# Fitting an antibody to a bacterial DUF6883 domain

The surface this antibody covers runs from a helical stretch, across several strands and their connecting loops, to the target's positively charged tail. The target is a bacterial DUF6883 domain-containing protein, and the binder is an antibody Fv. Every complex here is a model, and every binding outcome is a prediction drawn from those models.

The target: MKLPHADRLEIPKAKVVEYLLSSTHRAGRGKAGFFSAFGFQVSSWEALADALRQQARDNAVTLSEDTPFGTRYVIEGPLAASNGRQLQVRTVWFIDEGGQVPRFVTAYPLKRRMP

The starting binder: VH: EVQLVQSGAEVKKPGASVKVSCKASGYNFTLNAYYWVRQAPGQGLEWIGEIVADSDFTNFNEKFKSRATLTVDTSTSTAYLELSSLRSEDTAVYYCAREGFLYYWGQGTLVTVSS VL: DIQMTQSPSSLSASVGDRVTITCKASQNVDKELAWFQQKPGKAPKGLIYSASKLASGVPSRFSGSGSGTDFTLTISSLQPEDFATYYCQQTLSLPFTFGQGTKVEIK

This is the structural model for those sequences.
């Protein structure tokens, strides 16, 4: 199945700029290093946000989990970089109890998986 | 029901290593990330790092990066924290937690470092 | 690292009192702020996420507010089971740092 209400995905700018693209993440496999290697930059953060929305729209939900706070959705699949490369990522989205707007939680790079 | 069950208390000498386990049940282990947090006696909480269960993606608090190793064993649904070169100030309760809003926490593991 | 500073470090209150705890971030964390309750010998328990959203099952006397750098946890009418230590945590930027805690004691 697909993420409900995927036409209304909420991604806060601060989450993209300060978390996904922040240069303060200095681990060798940190999120900023991963997305930056594929051409995503703070100055054009909207491109990463749009790629995350498209990844969530194009791929089936891998897991939905009911929690006391709402429903957590995990989506695995390719995220398209501006240079035509595809990155395997997991995105996590949350719909609050009683809400209808999926809110971006986080994204992780994945090891490449064999079909 | 989601549960995280940790290994028992340990007593170590300075310079030794400790490996704390965190066994998960009641949900899909491989689609989650796990946090490690510690609390020295009478003190506050300190975030150590995280690991995504089905990849080698990790992030650390730089304070611990040189001494901490995070691993998972997906066949046993268990996450591990190993902390090397122990000092007396590493005496603390070590918690594992599943990432997400408001975390699901293990019961804690007391590690005592004394000469 | 983003430093989280809580005020006060401790307080004494009576059942029925209104209690306010503040948390200040050294940098903008937007609304990526959680509040936890911890009783002696227990793991922390989540109360509030995204600065103001109450976890299911948490009594409505708890409320959170704020964004950016200044955040508040309020207990509108303190109950006997609310005597505990409270922590804020920012969840925007690694490492996900906690405040030093606020111990709420019986007066």

Heavy-chain residues carry the prefix H:, light-chain residues L:, and target residues none. Numbering is sequential along each chain. Each mutant is built on the current lead and compared with it.

## 1. Briefly: H:asparagine 59 to tryptophan, L:serine 56 to lysine, and binding?

They improve predicted binding. The asparagine only grazes Gly30 and Lys31, whereas the broad tryptophan ring packs against both and reaches Tyr108. L:Lys56 keeps the serine's contact with Pro68 and adds a backbone hydrogen bond to it. Either could explain the gain, and both enter the lead.

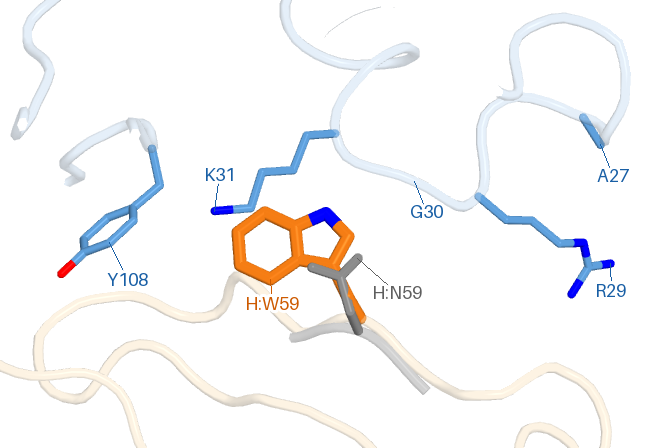
H:asparagine 59 to tryptophan near Gly30, Lys31 and Tyr108, with the old side chain gray, the new one orange and target residues blue. In every panel, a dashed line is a polar contact in that particular model; the discussion ignores those that don't recur across predictions.

## 2. Do H:threonine 30 to proline and L:tyrosine 49 to arginine help or harm?

Neither, really, in the prediction. The proline loses a backbone hydrogen bond to Arg90. The arginine still lies against Phe69 and Phe94, but trades hydrogen bonds to Asp96 and the Phe69 backbone for a salt bridge with Asp96. Gains and losses may cancel, and the lead stays.

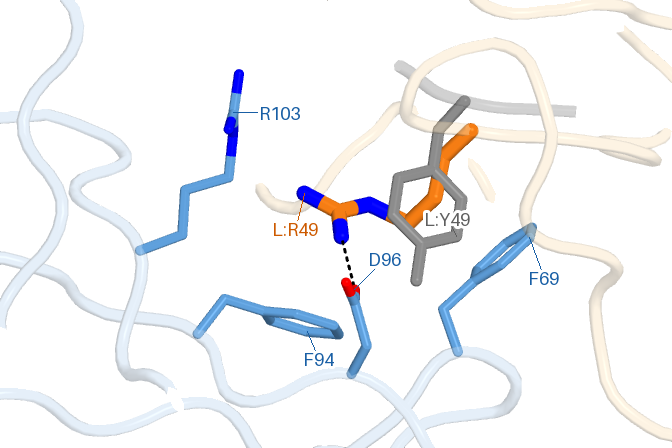
L:tyrosine 49 to arginine beside Phe69, Phe94 and Asp96.

## 3. Do H:aspartate 56 to threonine and H:tyrosine 103 to lysine strengthen the hold?

No, modeled binding gets weaker. Neutral threonine gives up the aspartate's packing and salt bridge with Lys111, while the lysine loses the tyrosine's faint touch on Phe69. H:Glu99 also lets go of Tyr108. Neither mutation is kept.

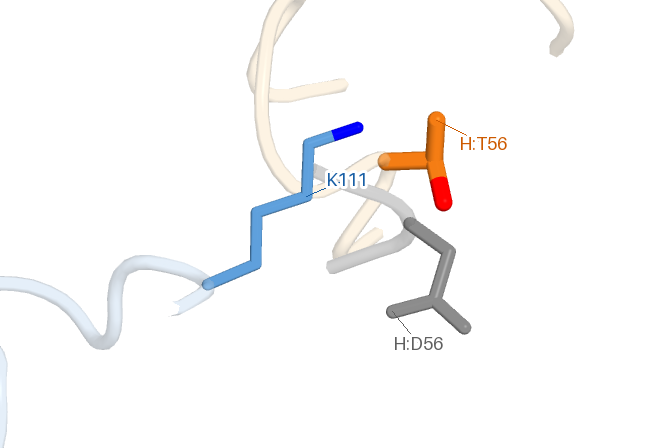
H:aspartate 56 to threonine near Lys111.

## 4. Verdict on H:aspartate 56 to glutamate with H:tryptophan 59 to asparagine?

Detrimental, by prediction. Glutamate keeps the negative charge yet loses Lys111, suggesting that side-chain length matters too. The small asparagine holds Gly30 but drops Lys31 and Tyr108, and nearby H:Asp54 loses its salt bridge with Arg90. The lead is unchanged.

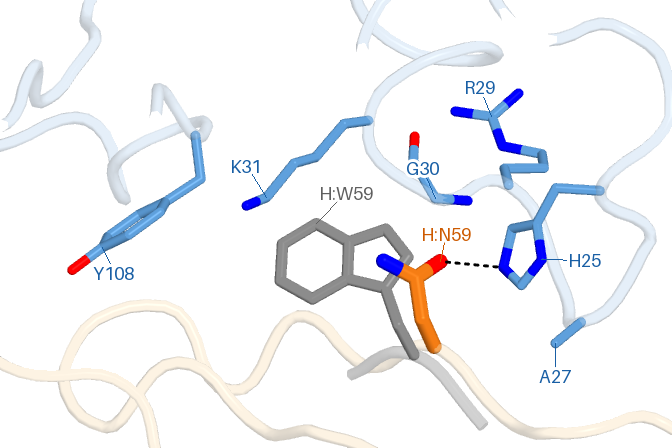
H:tryptophan 59 to asparagine near Gly30, Lys31 and Tyr108.

## 5. Do H:tyrosine 103 to serine and L:phenylalanine 96 to methionine leave affinity intact?

No, predicted affinity drops. The serine no longer brushes Phe69, and flexible methionine fails to reproduce the phenylalanine's packing on Tyr19. H:Glu99 also parts from Arg72 and Tyr108, so the cost may extend beyond the two missing rings. Both rings stay in the lead.

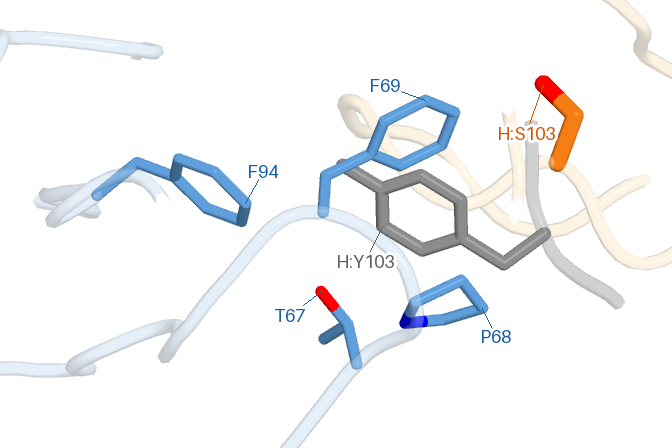
H:tyrosine 103 to serine near Pro68 and Phe69.

## 6. Briefly: H:tyrosine 103 to leucine, L:glutamate 32 to glycine, and binding?

They severely impair predicted binding and are dropped. In the lead, the glutamate packs against Lys15 and forms a salt bridge with it, which glycine cannot do, and the tyrosine skims Phe69. The mutant cannot be placed reliably on the target, so its contacts offer no explanation.

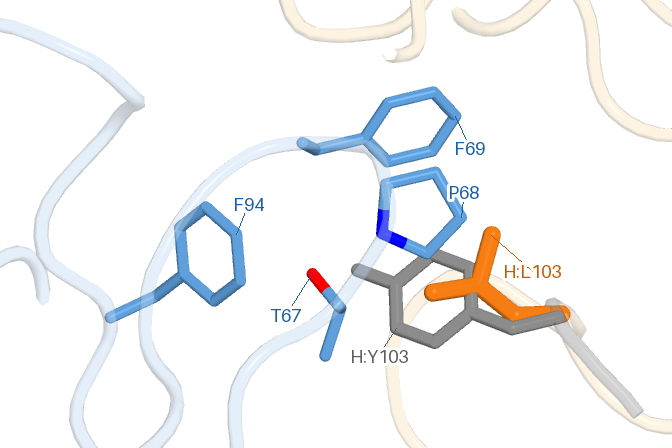
H:tyrosine 103 to leucine, shown with Thr67, Pro68, Phe69 and Phe94.

## 7. Do H:leucine 31 to lysine and H:glycine 100 to leucine help or harm?

They help, the model predicts. The lysine gives up Thr62 but keeps Leu63 and a backbone hydrogen bond to Arg72. It adds a salt bridge with Glu76, despite sitting near positive Arg90. Where glycine makes no lasting contact, H:Leu100 packs on Thr67 and Phe69, plausibly filling a hydrophobic gap. Both are carried forward.

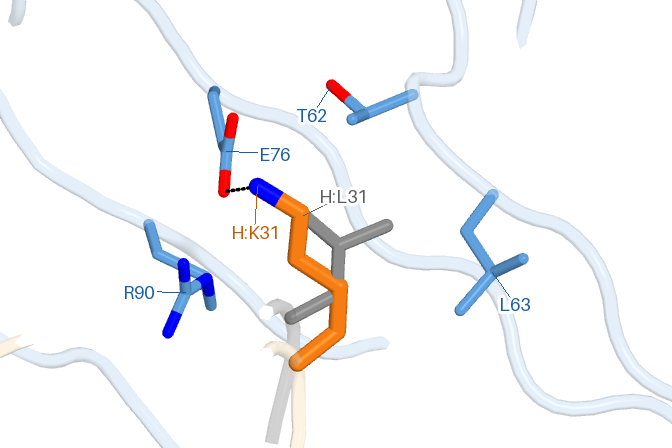
H:leucine 31 to lysine among Thr62, Leu63, Glu76 and Arg90.

## 8. Do H:glutamate 50 to aspartate and H:serine 55 to threonine strengthen the hold?

No, computed binding weakens, and the lead stands. Neither acid at H:50 engages the target steadily. The threonine packs on Leu110 and Lys111, where serine only skims Pro109 and Lys111. The cost may lie elsewhere, as H:Trp59 loses Tyr108 and H:Leu100 loses Phe69.

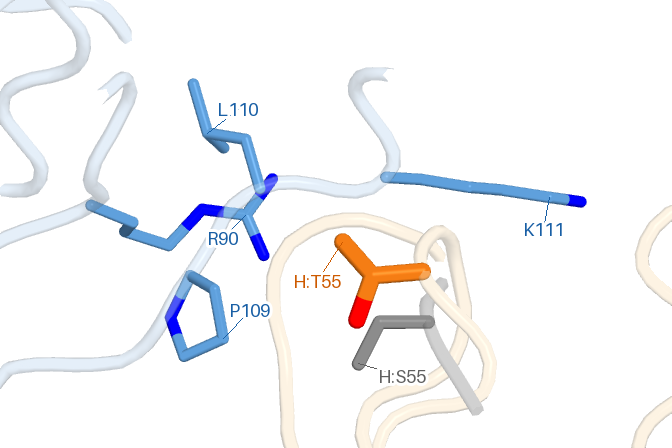
H:serine 55 to threonine beside Pro109, Leu110 and Lys111.

## 9. Verdict on L:leucine 92 to serine with L:leucine 94 to tyrosine?

Detrimental in the prediction, so neither is adopted. The tyrosine reaches Tyr19, which L:Leu94 does not steadily touch in the lead. But L:Leu92 rests against Ala14, Lys15 and Glu18, and the short, polar serine hardly meets that helix. The lost packing probably outweighs the new contact.

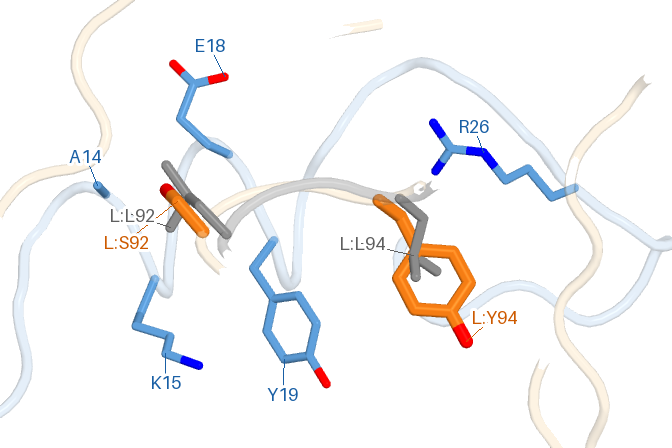
L:leucine 92 to serine and L:leucine 94 to tyrosine near Ala14, Lys15, Glu18 and Tyr19.

## 10. Do L:alanine 55 to threonine and L:leucine 94 to proline leave affinity intact?

Predicted affinity actually increases. The proline packs on Tyr19, and neighboring L:Ser93 now does too. Proline rings sit well against aromatics and can stiffen a loop, which may help here. The threonine loses alanine's slight contact with Phe69, so its role is unclear. Both join the lead.

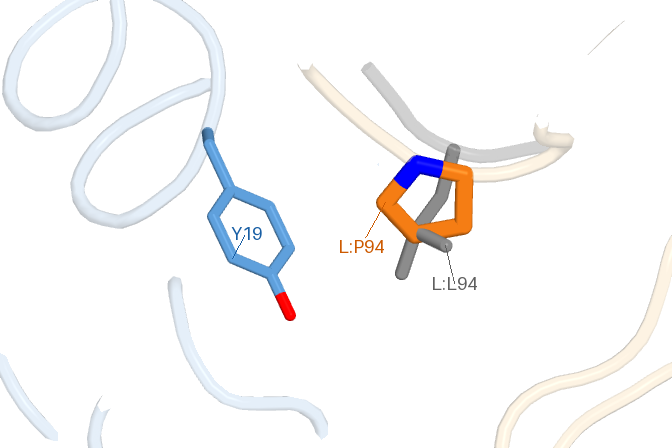
L:leucine 94 to proline beside Tyr19.

## 11. Briefly: H:tyrosine 103 to leucine, L:aspartate 30 to serine, and binding?

They impair modeled binding. In the current lead, H:Tyr103 packs on both Pro68 and Phe69, while leucine covers only Phe69. Aspartate and serine alike just graze Pro12 and Ala14, making the lost ring the likelier cause. The lead stays.

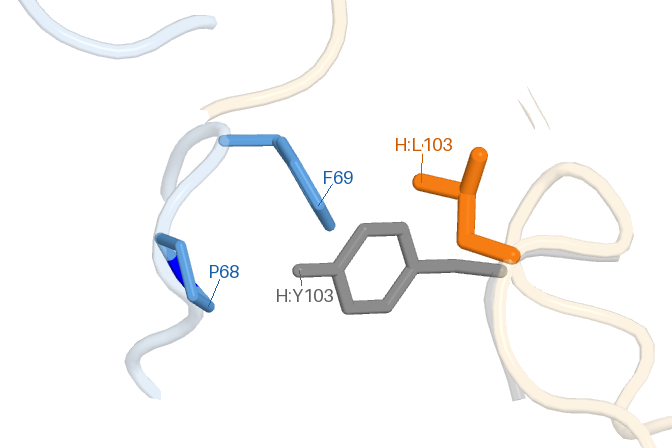
H:tyrosine 103 to leucine beside Pro68 and Phe69.

## 12. Does H:serine 55 to valine help or harm?

It helps predicted binding, and as a lone mutation it earns the credit. Serine only brushes Pro109, whereas valine packs on Leu110 and makes a backbone hydrogen bond to Arg113. H:Ile51 also gains Arg113, and H:Lys31 gains Thr62 and Arg90. A small hydrophobic group seems to settle this loop against the target's tail. Valine enters the lead.

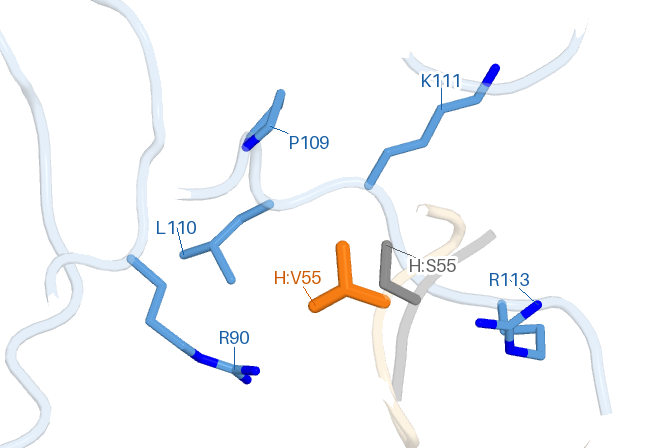
H:serine 55 to valine near Pro109, Leu110 and Arg113.

## 13. Do H:tryptophan 59 to asparagine and H:leucine 100 to isoleucine strengthen the hold?

No, predicted binding gets weaker. The tryptophan now lies on Thr24 and His25. Asparagine loses both, and H:Phe57 slips off His25 and Arg26. Isoleucine keeps leucine's contacts with Thr67, Phe69 and Phe94 and adds Arg72, so suspicion falls on H:59. Neither is kept.

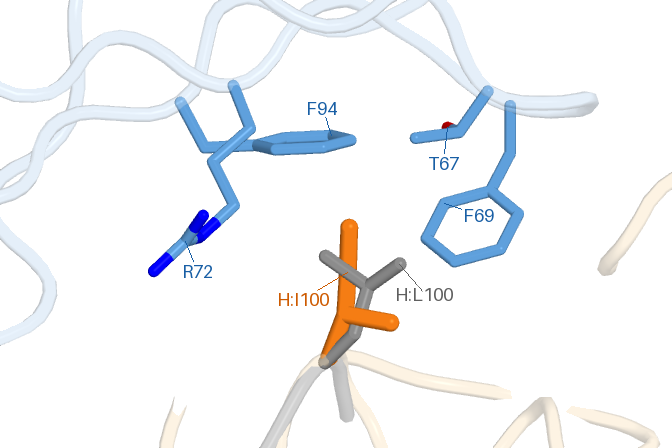
H:leucine 100 to isoleucine among Thr67, Phe69, Arg72 and Phe94.

## 14. Verdict on H:valine 55 to serine with H:tyrosine 103 to histidine?

Strongly detrimental, by prediction. Returning to serine forfeits the Leu110 packing and the hydrogen bond to Arg113. The smaller, more polar histidine holds neither Pro68 nor Phe69. Losing two separate footholds probably explains the size of the drop, and the lead stands.

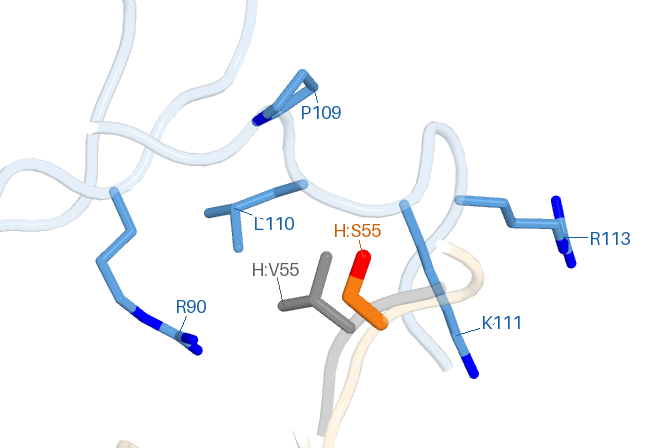
H:valine 55 to serine near Pro109, Leu110, Lys111 and Arg113.

## 15. Do H:arginine 98 to lysine and H:phenylalanine 101 to isoleucine leave affinity intact?

No, computed affinity drops. Like arginine, the lysine forms a salt bridge with Glu65 and sits near positive Arg72. Isoleucine, however, loses the packing on Phe69 and Phe94, suggesting that this patch needs an aromatic ring's reach. Both mutations are discarded.

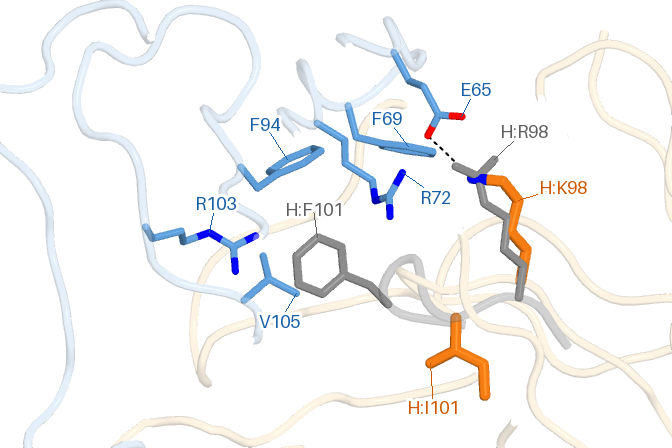
H:arginine 98 to lysine and H:phenylalanine 101 to isoleucine near Glu65, Phe69, Arg72 and Phe94.

## What this target wants

The best design is mutant 12, predicted to bind far better than the start, with a confidently modeled interface. It carries H:Lys31, H:Val55, H:Trp59, H:Leu100, L:Thr55, L:Lys56 and L:Pro94.

Its sequence: VH: EVQLVQSGAEVKKPGASVKVSCKASGYNFTKNAYYWVRQAPGQGLEWIGEIVADVDFTWFNEKFKSRATLTVDTSTSTAYLELSSLRSEDTAVYYCARELFLYYWGQGTLVTVSS VL: DIQMTQSPSSLSASVGDRVTITCKASQNVDKELAWFQQKPGKAPKGLIYSASKLTKGVPSRFSGSGSGTDFTLTISSLQPEDFATYYCQQTLSPPFTFGQGTKVEIK

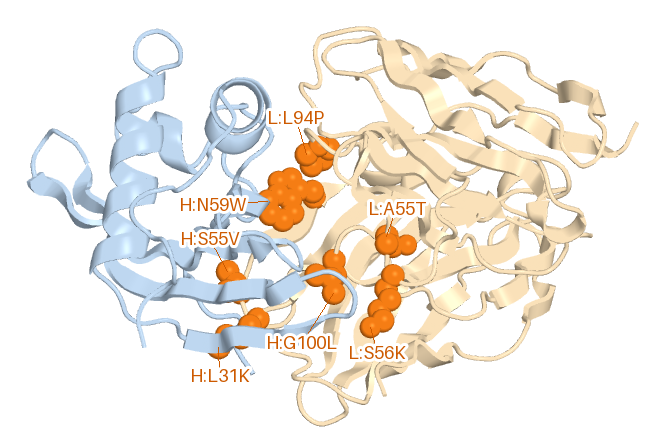
The final complex, with the target pale blue, the binder pale orange and side chains that differ from the start as orange spheres.

Most mutations come in pairs, so individual preferences are largely inferred. The predictions favor covering the hydrophobic patch around Pro68, Phe69 and Phe94 with leucine at H:100, phenylalanine at H:101 and tyrosine at H:103. Along the target's helix, they favor leucine at L:92 and proline at L:94, against Tyr19. The loop around His25 suits a large ring at H:59, and Leu110 suits a small hydrophobic side chain at H:55.

Around that packing, the models favor well-placed charges: positive at H:31 for Glu76 and at H:98 for Glu65, and a short acid at H:56 by the basic tail.

They argue against shrinking H:Trp59 or L:Leu92, removing the rings at H:101 and L:96, and stripping L:Glu32 to glycine. H:Tyr103 deserves particular care: it looks marginal at first, yet every mutant that replaces it is predicted to bind worse.